Designing an antibody Fv against a DUF2442 domain-containing protein

The target is a DUF2442 domain-containing protein from Verrucomicrobiales: MSTTLDTTQPTLQDCEVACLRVTEDFRLSLRFRDGLVAELDFRDDLAEDHGPMSEPLRDPAYFAQVAIEDGVLVWPHGYDIDPVTLHTWARQGYIA

The starting Fv, numbered sequentially along each chain, is: VH: EVQLVQSGAEVKKPGSSVKVSCKASGYTFTLYRIHWVRQAPGQGLEWIGYISTYNGNTKYAQKFQGRVTLTSDKSTSTAYMELSSLRSEDTAVYYCARYRSYSVYKQVWGQGTTVTVSS VL: DIQMTQSPSSLSASVGDRVTITCRASEHISNKLSWYQQKPGKVPKLLIYNANYLIEGVPSRFSGSGSGTDFTLTISSLQPEDVATYYCQHFDSYSWTFGQGTRLEIK

The predicted pose of the binder on its target:
């Protein structure tokens, strides 16, 4: 039985991404080290202006180049997502 | 095994420059910024700046603006810090550390390079 | 620039004591604060990320708390191997700022 059922704050280790699949344009299926599985849609978040580092991600072909490095989602130019934030989004089922 | 290996100790005269290297291995060099931090004897940690190894962009702490230049070479996976117009108060151990732009989750530090500025 | 002020600058405590170190930011930094341990002759090690997230392998006697401007590192029961200098650090995507450090010794 995984320890994914937790009403308290996850550890940083819990928030590491174990598996990643791009399922559709701007859409990721994720599994975390604590066993949490979620699918997140980044389309609306990427439409907002988060500065020049996020702009390349608006190209779906480039977005699909995401990888896992040390449990963190990263893109080739060095953009990454804070793993605690990503885990929070995954638990709630949407990006906010 | 992720490693940052720094160049050896330097002894310099006031007014000169020093260039410290930081050779990265075991990871994709362009995915992490390289930060530089120094520590004078008996003193605390002091951030110098960072370089994006992807595009060469830099940010320097105000104290070092105008005296520090950070560079990197993708082909050798090596970052460099050059500090000019050296003074005795620049005597310190200089560290490189890899870091990401939006997360702090895993860091690797170089072993440090002692720079001694003596009159 | 944001300034980070640690308190105390140094302290001595006995094995088993509860130790508290504080860090104050000159302006609101949300939870963007890390705690580092640096043992003599060693590189700094990250202990706590985002104010209260314990890094893997760090003993559970270490904890962090706080948000906004006032932050605390607590060692619930001091051990001999905890002799070190402790630093808080504000971080964001553009810069780092370290506190001046707190030197911790065993009596």
């Amino acid at each position: 039985m995984s320890t994914t059922l937790d009403t308290t704050q996850p550890t940083l280790q819990d928030c590491e991404v174990a598996c990643l699949r791009v399922t559709e344009d701007f859409r990721l299926s994720l599994r975390f080290r604590d066993g949490l599985v979620a699918e997140l849609d980044f389309r609306d978040d990427l439409a907002e202006d988060h500065g020049p580092m996020s702009e390349p991600l608006r190209d779906p072909a480039y977005f699909a180049q995401v990888a896992i490095e040390d449990g963190v989602l990263v893109w080739p130019h060095g953009y990454d997502i804070d793993p605690v934030t990503l885990h929070t989004w995954a638990r709630q089922g949407y990006i906010a | 095994e992720v490693q940052l290996v720094q160049s050896g100790a330097e002894v310099k005269k006031p007014g000169s420059s020093v260039k410290v290297s930081c050779k990265a291995s075991g990871y994709t060099f362009t995915l992490y910024r390289i930060h530089w931090v120094r520590q004078a004897p008996g003193q605390g940690l002091e951030w110098i700046g960072y370089i994006s190894t992807y595009n060469g962009n830099t940010k320097y702490a105000q104290k070092f603006q105008g005296r520090v230049t950070l560079t990197s070479d993708k082909s050798t996976s090596t970052a460099y810090m050059e500090l000019s117009s050296l003074r005795s108060e620049d005597t310190a151990v200089y560290y490189c550390a890899r870091y990401r732009s939006y997360s702090v989750y895993k860091q690797v530090w170089g072993q440090g390079t002692t720079v001694t500025v003596s009159s | 620039d944001i300034q980070m002020t640690q308190s105390p600058s140094s302290l001595s405590a006995s094995v088993g004591d509860r130790v508290t170190i504080t860090c104050r930011a000159s302006e609101h930094i949300s939870n963007k604060l890390s705690w580092y341990q640096q043992k003599p002759g060693k590189v700094p090690k990250l202990l706590i990320y985002n104010a209260n997230y314990l890094i893997e392998g760090v003993p559970s006697r270490f904890s962090g708390s706080g948000s906004g401007t006032d932050f605390t590192l607590t060692i619930s029961s001091l051990q001999p191997e905890d002799v070190a200098t402790y630093y808080c650090q504000h971080f964001d995507s553009y810069s780092w700022t370290f506190g001046q450090g707190t030197r911790l010794e065993i009596k």

All structures and outcomes below are computed predictions, and none has been confirmed by experiment.

Problem: With the starting Fv as the parent, what does VH Tyr32Ser in CDR-H1 do?

Solution: Predicted affinity falls. The tyrosine lies against target Glu69 and hydrogen bonds to target Asp70. The variant cannot be placed reliably on the target, but serine is probably too short to do either job.

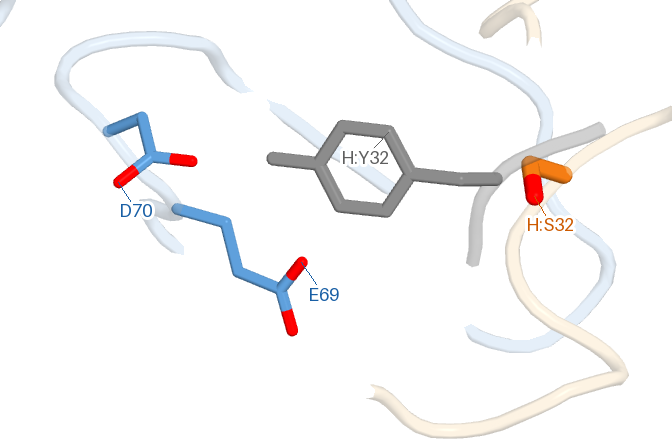
VH Tyr32Ser is shown with the old side chain in gray, the new one in orange, and target Glu69 and Asp70 in blue. Dashes in these pictures mark polar contacts in a single prediction; some don't hold up in repeat predictions, and the text doesn't count them.

Problem: How does VH Thr30Gln, in the same loop, fare?

Solution: It is predicted to impair binding. The threonine only grazes target Pro76 and Gly78, and the variant's binding mode is uncertain, so the contacts do not explain the loss.

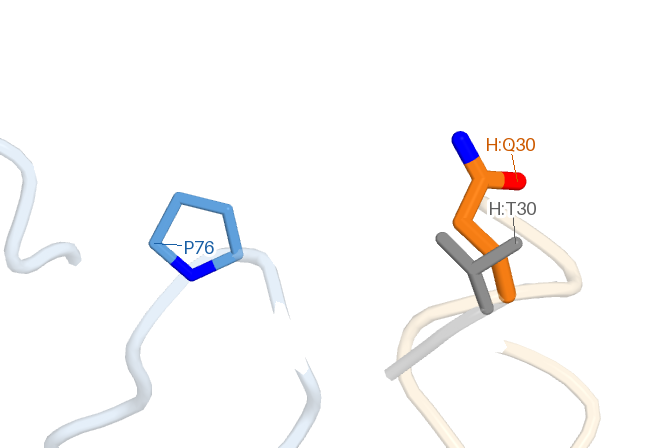
VH Thr30Gln is laid onto the parent's pose beside target Pro76.

Problem: What follows from VH Ser103Phe in CDR-H3?

Solution: The replacement is predicted to be deleterious. The serine makes only marginal contact with target Asp80, Asp82 and Pro83. No dependable complex emerges with phenylalanine, whose ring may be too large for this space.

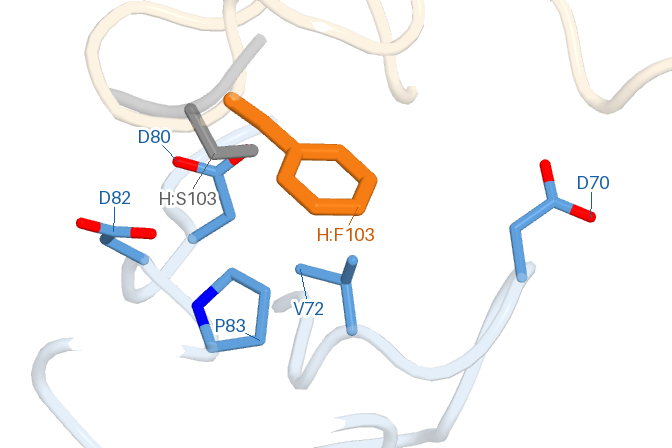
VH Ser103Phe appears with target Val72, Asp80, Asp82 and Pro83.

Problem: Does VH Leu31Phe in CDR-H1 help or hurt?

Solution: It lowers predicted affinity. The leucine rests against target Glu69, Val74 and Pro76. Where the phenylalanine would sit is unclear, though its bulky, rigid ring could crowd that surface.

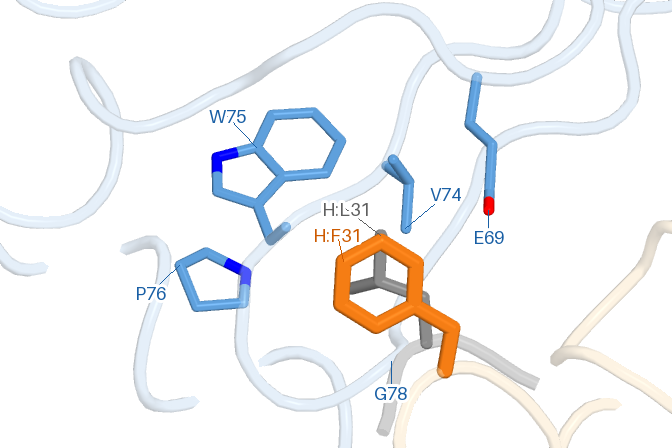
VH Leu31Phe is drawn with target Glu69, Val74 and Pro76.

Problem: What happens when VH Tyr54Ala in CDR-H2 joins VH Arg98Val and VH Ser103Gly in CDR-H3?

Solution: Together they are predicted to impair binding. In the parent, VH Tyr54 covers target Pro76 and His77, VH Arg98 forms a salt bridge with target Asp70, and VH Ser103 makes little contact. The variant has no well-defined placement. Lost packing, lost charge or a looser loop could each contribute.

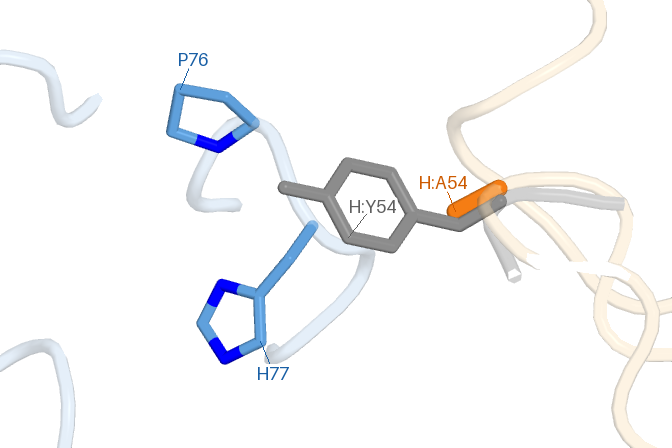
VH Tyr54Ala is laid onto the parent's pose beside target Pro76 and His77.

Problem: What is the effect of VH Tyr105Leu in CDR-H3?

Solution: Predicted affinity drops. The tyrosine spans target Glu16, Val72 and Pro83, a partly charged and partly nonpolar patch. Leucine's contacts cannot be assigned, but it offers neither the reach nor the hydroxyl that plausibly suit this mixture.

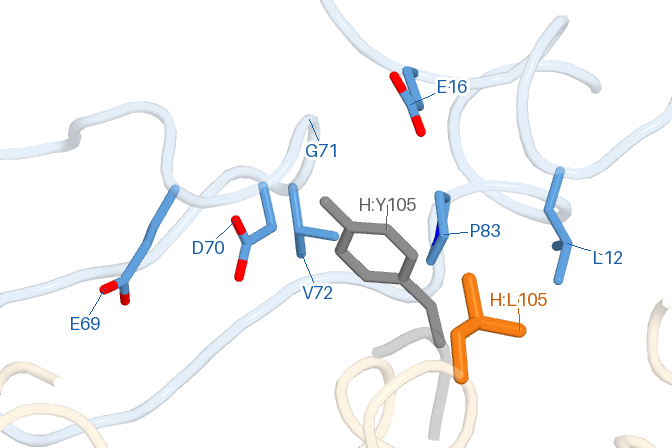
VH Tyr105Leu appears with target Leu12, Glu16, Val72 and Pro83.

Problem: How does VH Ser103Leu compare with the parent?

Solution: It is predicted to be deleterious, so the starting Fv remains the parent. The modelled complex is too uncertain to show what replaces serine's faint contacts. Like phenylalanine, leucine may bring too much nonpolar bulk close to target Asp80 and Asp82 while removing a hydroxyl.

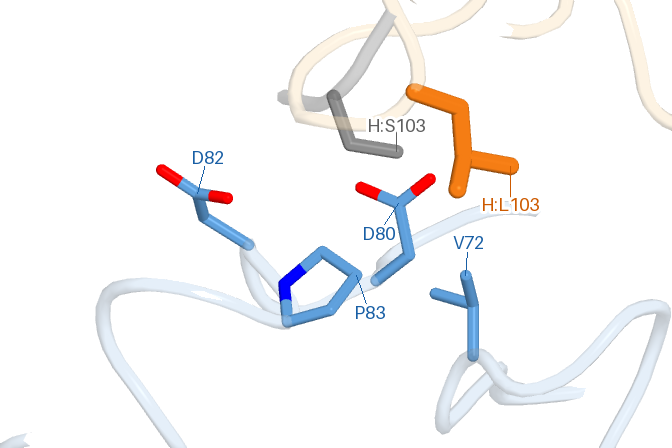
VH Ser103Leu is shown with target Val72, Asp80, Asp82 and Pro83.

Problem: What does VH Ser103Thr do at that position?

Solution: Predicted affinity rises sharply, and this variant becomes the parent. Where serine only skims the surface, threonine nestles against target Val72 and Pro83 and hydrogen bonds to target Asp80 through both backbone and side chain. Keeping the hydroxyl and adding just a methyl group seems to fit a space that the larger residues do not.

Nearby contacts shift too. VH Tyr32 moves its hydrogen bond from target Asp70 to Glu69, VH Arg100 gains a salt bridge to target Glu69, and VH Lys106 bonds to the backbone of target Asp70, which loses its salt bridge with VH Arg98.

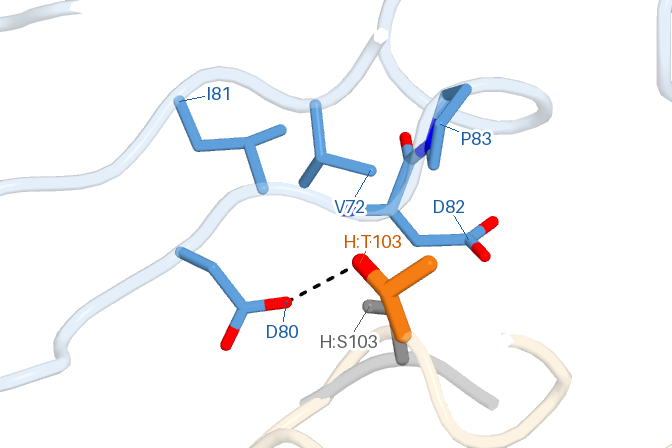
VH Ser103Thr is drawn with target Val72, Asp80 and Pro83.

Problem: What comes of VH Ser101Ile, also in CDR-H3?

Solution: It is predicted to improve binding and is carried forward. The backbone hydrogen bond to target Asp80 persists, and the new side chain reaches target Met53. This hydrophobic contact probably accounts for the gain, which comes even though VH Arg100 loses its salt bridge with target Asp80.

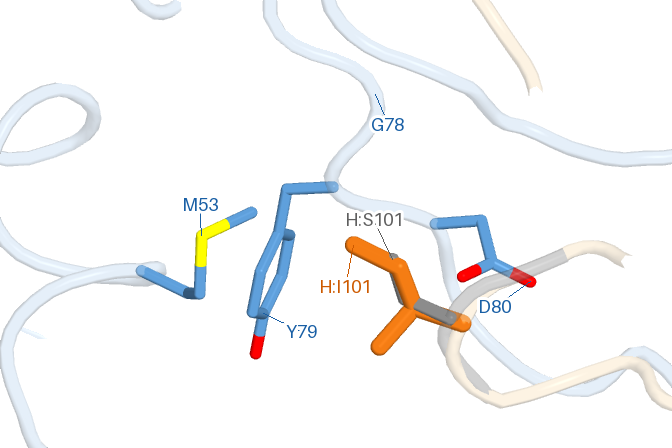
VH Ser101Ile appears with target Met53, Gly78, Tyr79 and Asp80.

Problem: The parent now carries VH Ile101 and Thr103. How does VH Lys106Arg in CDR-H3 affect it?

Solution: Predicted affinity falls. Lysine forms salt bridges with target Glu16 and Asp70 and leans on target Val72. Arginine keeps the first bridge and still touches target Asp70, but loses the second bridge and the valine contact. The compact amino group apparently fits between the acids better than a broad guanidinium.

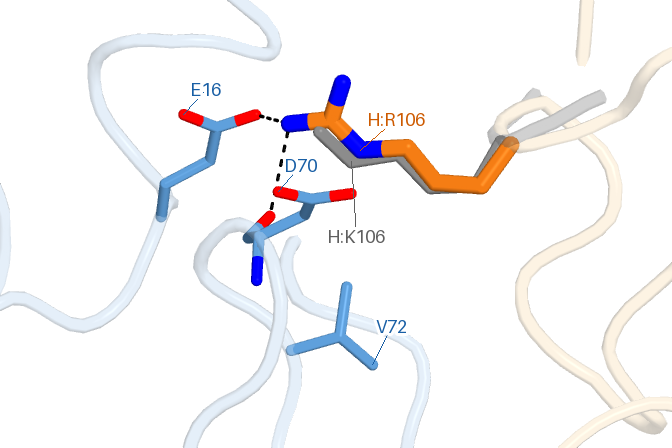
VH Lys106Arg is shown with target Glu16, Asp70 and Val72.

Problem: What do VH Tyr102His, VH Thr103Ser and VH Lys106Arg do together in CDR-H3?

Solution: The combination is predicted to be deleterious. Histidine stays against target Tyr79 and adds hydrogen bonds to target Asp80, but serine gives up target Pro83 and arginine again lacks the salt bridge to target Asp70. The earlier single replacements point to the serine and arginine as likely costs, while histidine's own effect is unresolved.

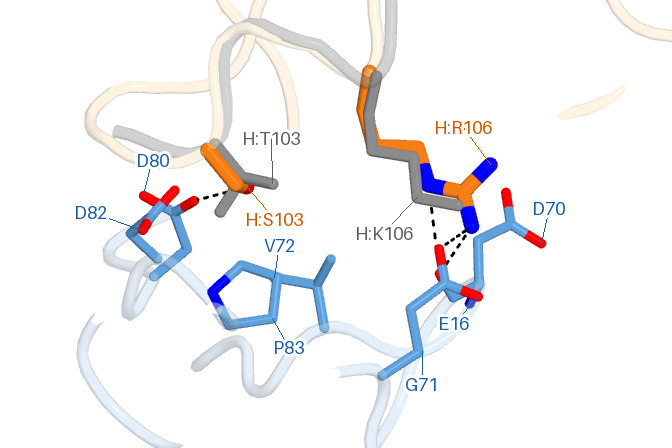
VH Thr103Ser and VH Lys106Arg appear with target Glu16, Asp70, Val72, Asp80 and Pro83.

Problem: How does VH Leu31His in CDR-H1 fare?

Solution: It is predicted to be neutral, and the parent keeps leucine. Histidine preserves the contacts with target Glu69, Val74 and Pro76. Both it and VH Thr28 gain hydrogen bonds to target Glu69, but VH Tyr32 lets go of that residue, so gains and losses may cancel. This smaller, polar ring seems easier to accommodate than phenylalanine.

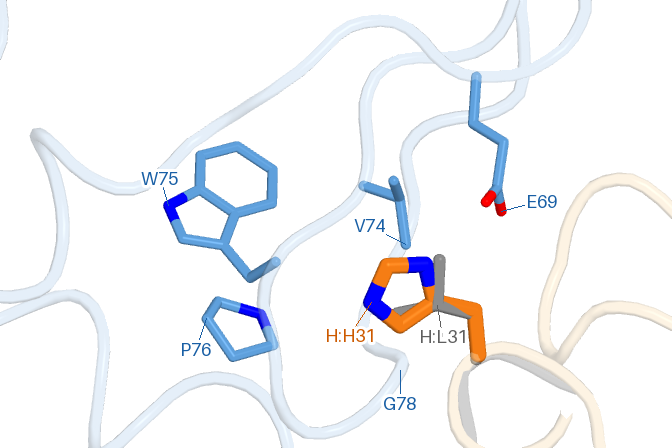
VH Leu31His is drawn with target Glu69, Val74 and Pro76.

Problem: What if VH Thr103Ser and VH Lys106Arg come with VL Asn52Ala in CDR-L2?

Solution: Predicted affinity declines. The VH replacements again forfeit the contact with target Pro83 and the salt bridge to target Asp70. In VL, a backbone hydrogen bond to target Gln9 fades to a glancing touch. This variant alone cannot apportion the loss.

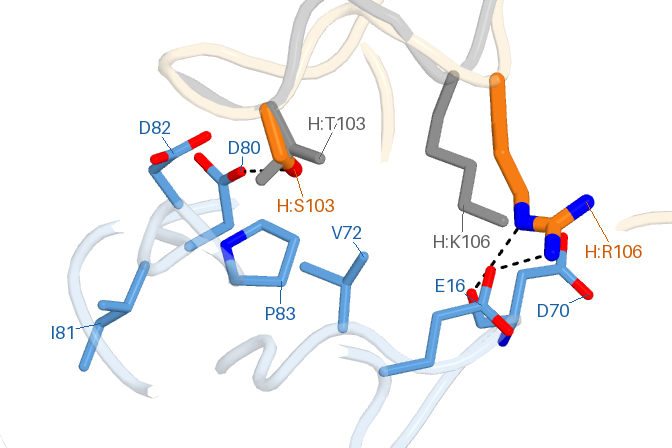
VH Thr103Ser and VH Lys106Arg are shown with target Glu16, Asp70, Val72, Asp80 and Pro83.

Problem: What does VL Asn52Ala do by itself?

Solution: Predicted affinity is essentially unchanged, and the parent stays. The backbone bond to target Gln9 disappears, but VL Tyr53 picks up a hydrogen bond to the same residue, perhaps compensating. This suggests that the VH replacements drive the preceding loss.

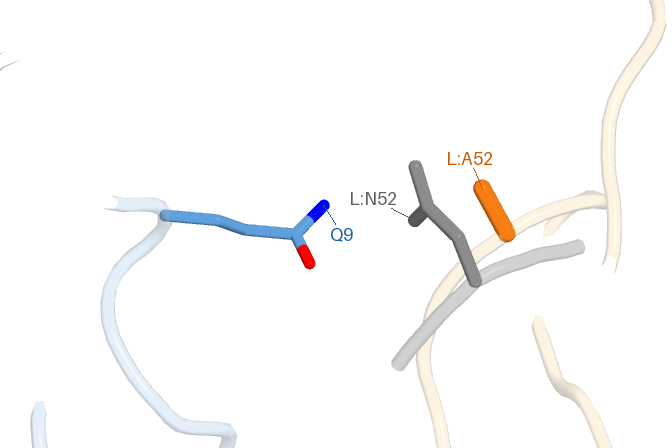
VL Asn52Ala appears beside target Gln9.

Problem: What results from VH Tyr105Val in CDR-H3?

Solution: It is predicted to impair binding. In this parent, the tyrosine lies against target Leu12 and Pro83 and hydrogen bonds to target Glu16. Valine retains the nonpolar contacts but cannot make that bond, and VH Thr103 loses touch with target Val72. As with leucine, the missing hydroxyl and shorter reach are plausible causes, despite some new contacts elsewhere.

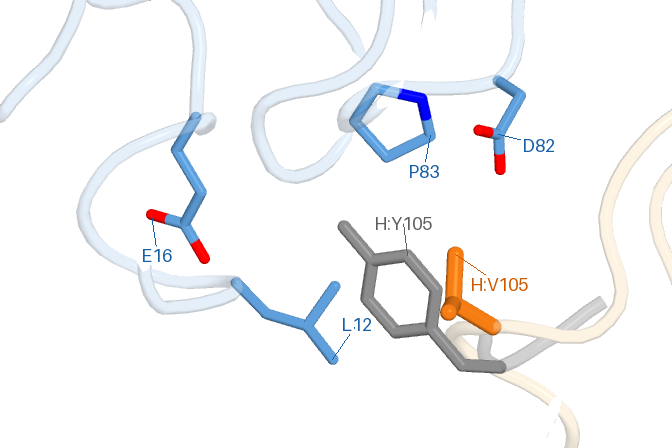
VH Tyr105Val is drawn with target Leu12, Glu16, Asp82 and Pro83.

Problem: How does the parent respond to VH Thr28Met in CDR-H1 with VH Tyr102Trp and VH Tyr105Gly in CDR-H3?

Solution: Predicted affinity falls steeply. In the parent, VH Thr28 has no persistent target contact, VH Tyr102 meets target Tyr79 and Asp80, and VH Tyr105 engages target Leu12, Glu16 and Pro83. No trustworthy arrangement is found for the variant. Glycine is a natural suspect, given the other results at VH position 105, but the replacements are not separated.

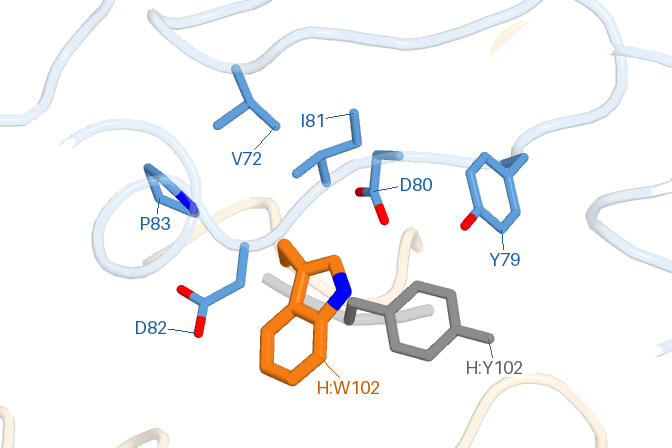
VH Tyr102Trp appears with target Tyr79, Asp80 and Asp82.

Problem: What is the effect of VH Ser52Asn in CDR-H2, VH Tyr102His in CDR-H3 and VL Ser95Pro in CDR-L3?

Solution: The set is predicted to be beneficial, and all three are kept. Histidine retains tyrosine's contact with target Tyr79 and its backbone bond to target Asp80, and adds hydrogen bonds to that aspartate's backbone and side chain. VH Asn52 newly brushes target Met53, while VL Pro95, like the serine before it, makes no lasting contact. Histidine offers the most visible explanation, but it is never tested alone, so the credit belongs to the set.

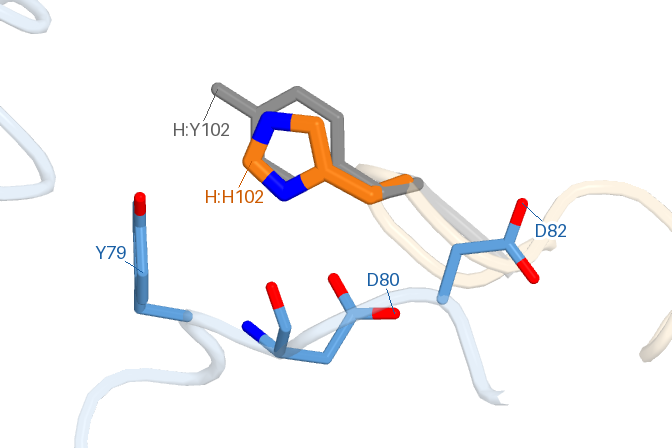
VH Tyr102His is shown with target Tyr79, Asp80 and Asp82.

This variant is the best design overall, with predicted affinity far above that of the starting Fv. It carries VH Ser52Asn, Ser101Ile, Tyr102His and Ser103Thr, along with VL Ser95Pro: VH: EVQLVQSGAEVKKPGSSVKVSCKASGYTFTLYRIHWVRQAPGQGLEWIGYINTYNGNTKYAQKFQGRVTLTSDKSTSTAYMELSSLRSEDTAVYYCARYRIHTVYKQVWGQGTTVTVSS VL: DIQMTQSPSSLSASVGDRVTITCRASEHISNKLSWYQQKPGKVPKLLIYNANYLIEGVPSRFSGSGSGTDFTLTISSLQPEDVATYYCQHFDSYPWTFGQGTRLEIK

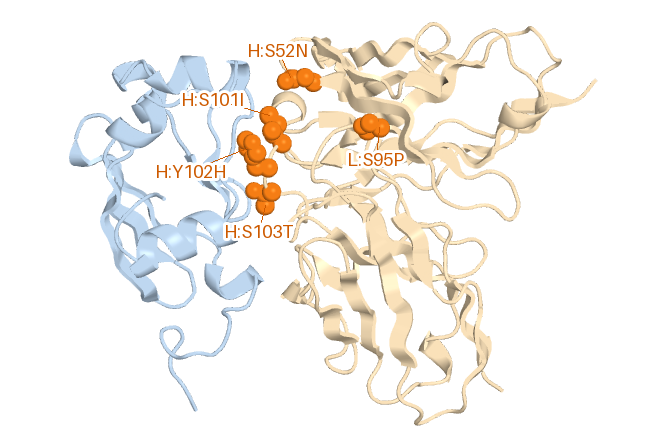
The final complex shows the target in pale blue, the binder in pale orange, and side chains that differ from the start as orange spheres.

The predictions favor an interface built around CDR-H3, whose backbone hydrogen bonds to target Asp80. The clearest preference is for threonine at VH 103, with a hydroxyl for that aspartate and just enough bulk for target Val72 and Pro83. They also favor hydrophobic isoleucine at VH 101 facing target Met53, tyrosine at VH 105 reaching target Glu16, and lysine at VH 106 between target Glu16 and Asp70. Histidine at VH 102 is supported only in combination.

Around this core, the modelled interface uses VH Tyr32 and Arg100 at target Glu69, VH Tyr54 at target Pro76 and His77, and VL Tyr49 and Tyr53 at target Leu12, although of these only VH Tyr32 is tested alone. VH 31 accepts leucine or histidine, and VL 52 tolerates alanine.

The predictions argue against large hydrophobic residues at VH 103, phenylalanine at VH 31, glutamine at VH 30, and shortening the tyrosines at VH 32 and 105. They also disfavor arginine at VH 106, which suggests that on this acidic surface the shape of a side chain matters along with its charge.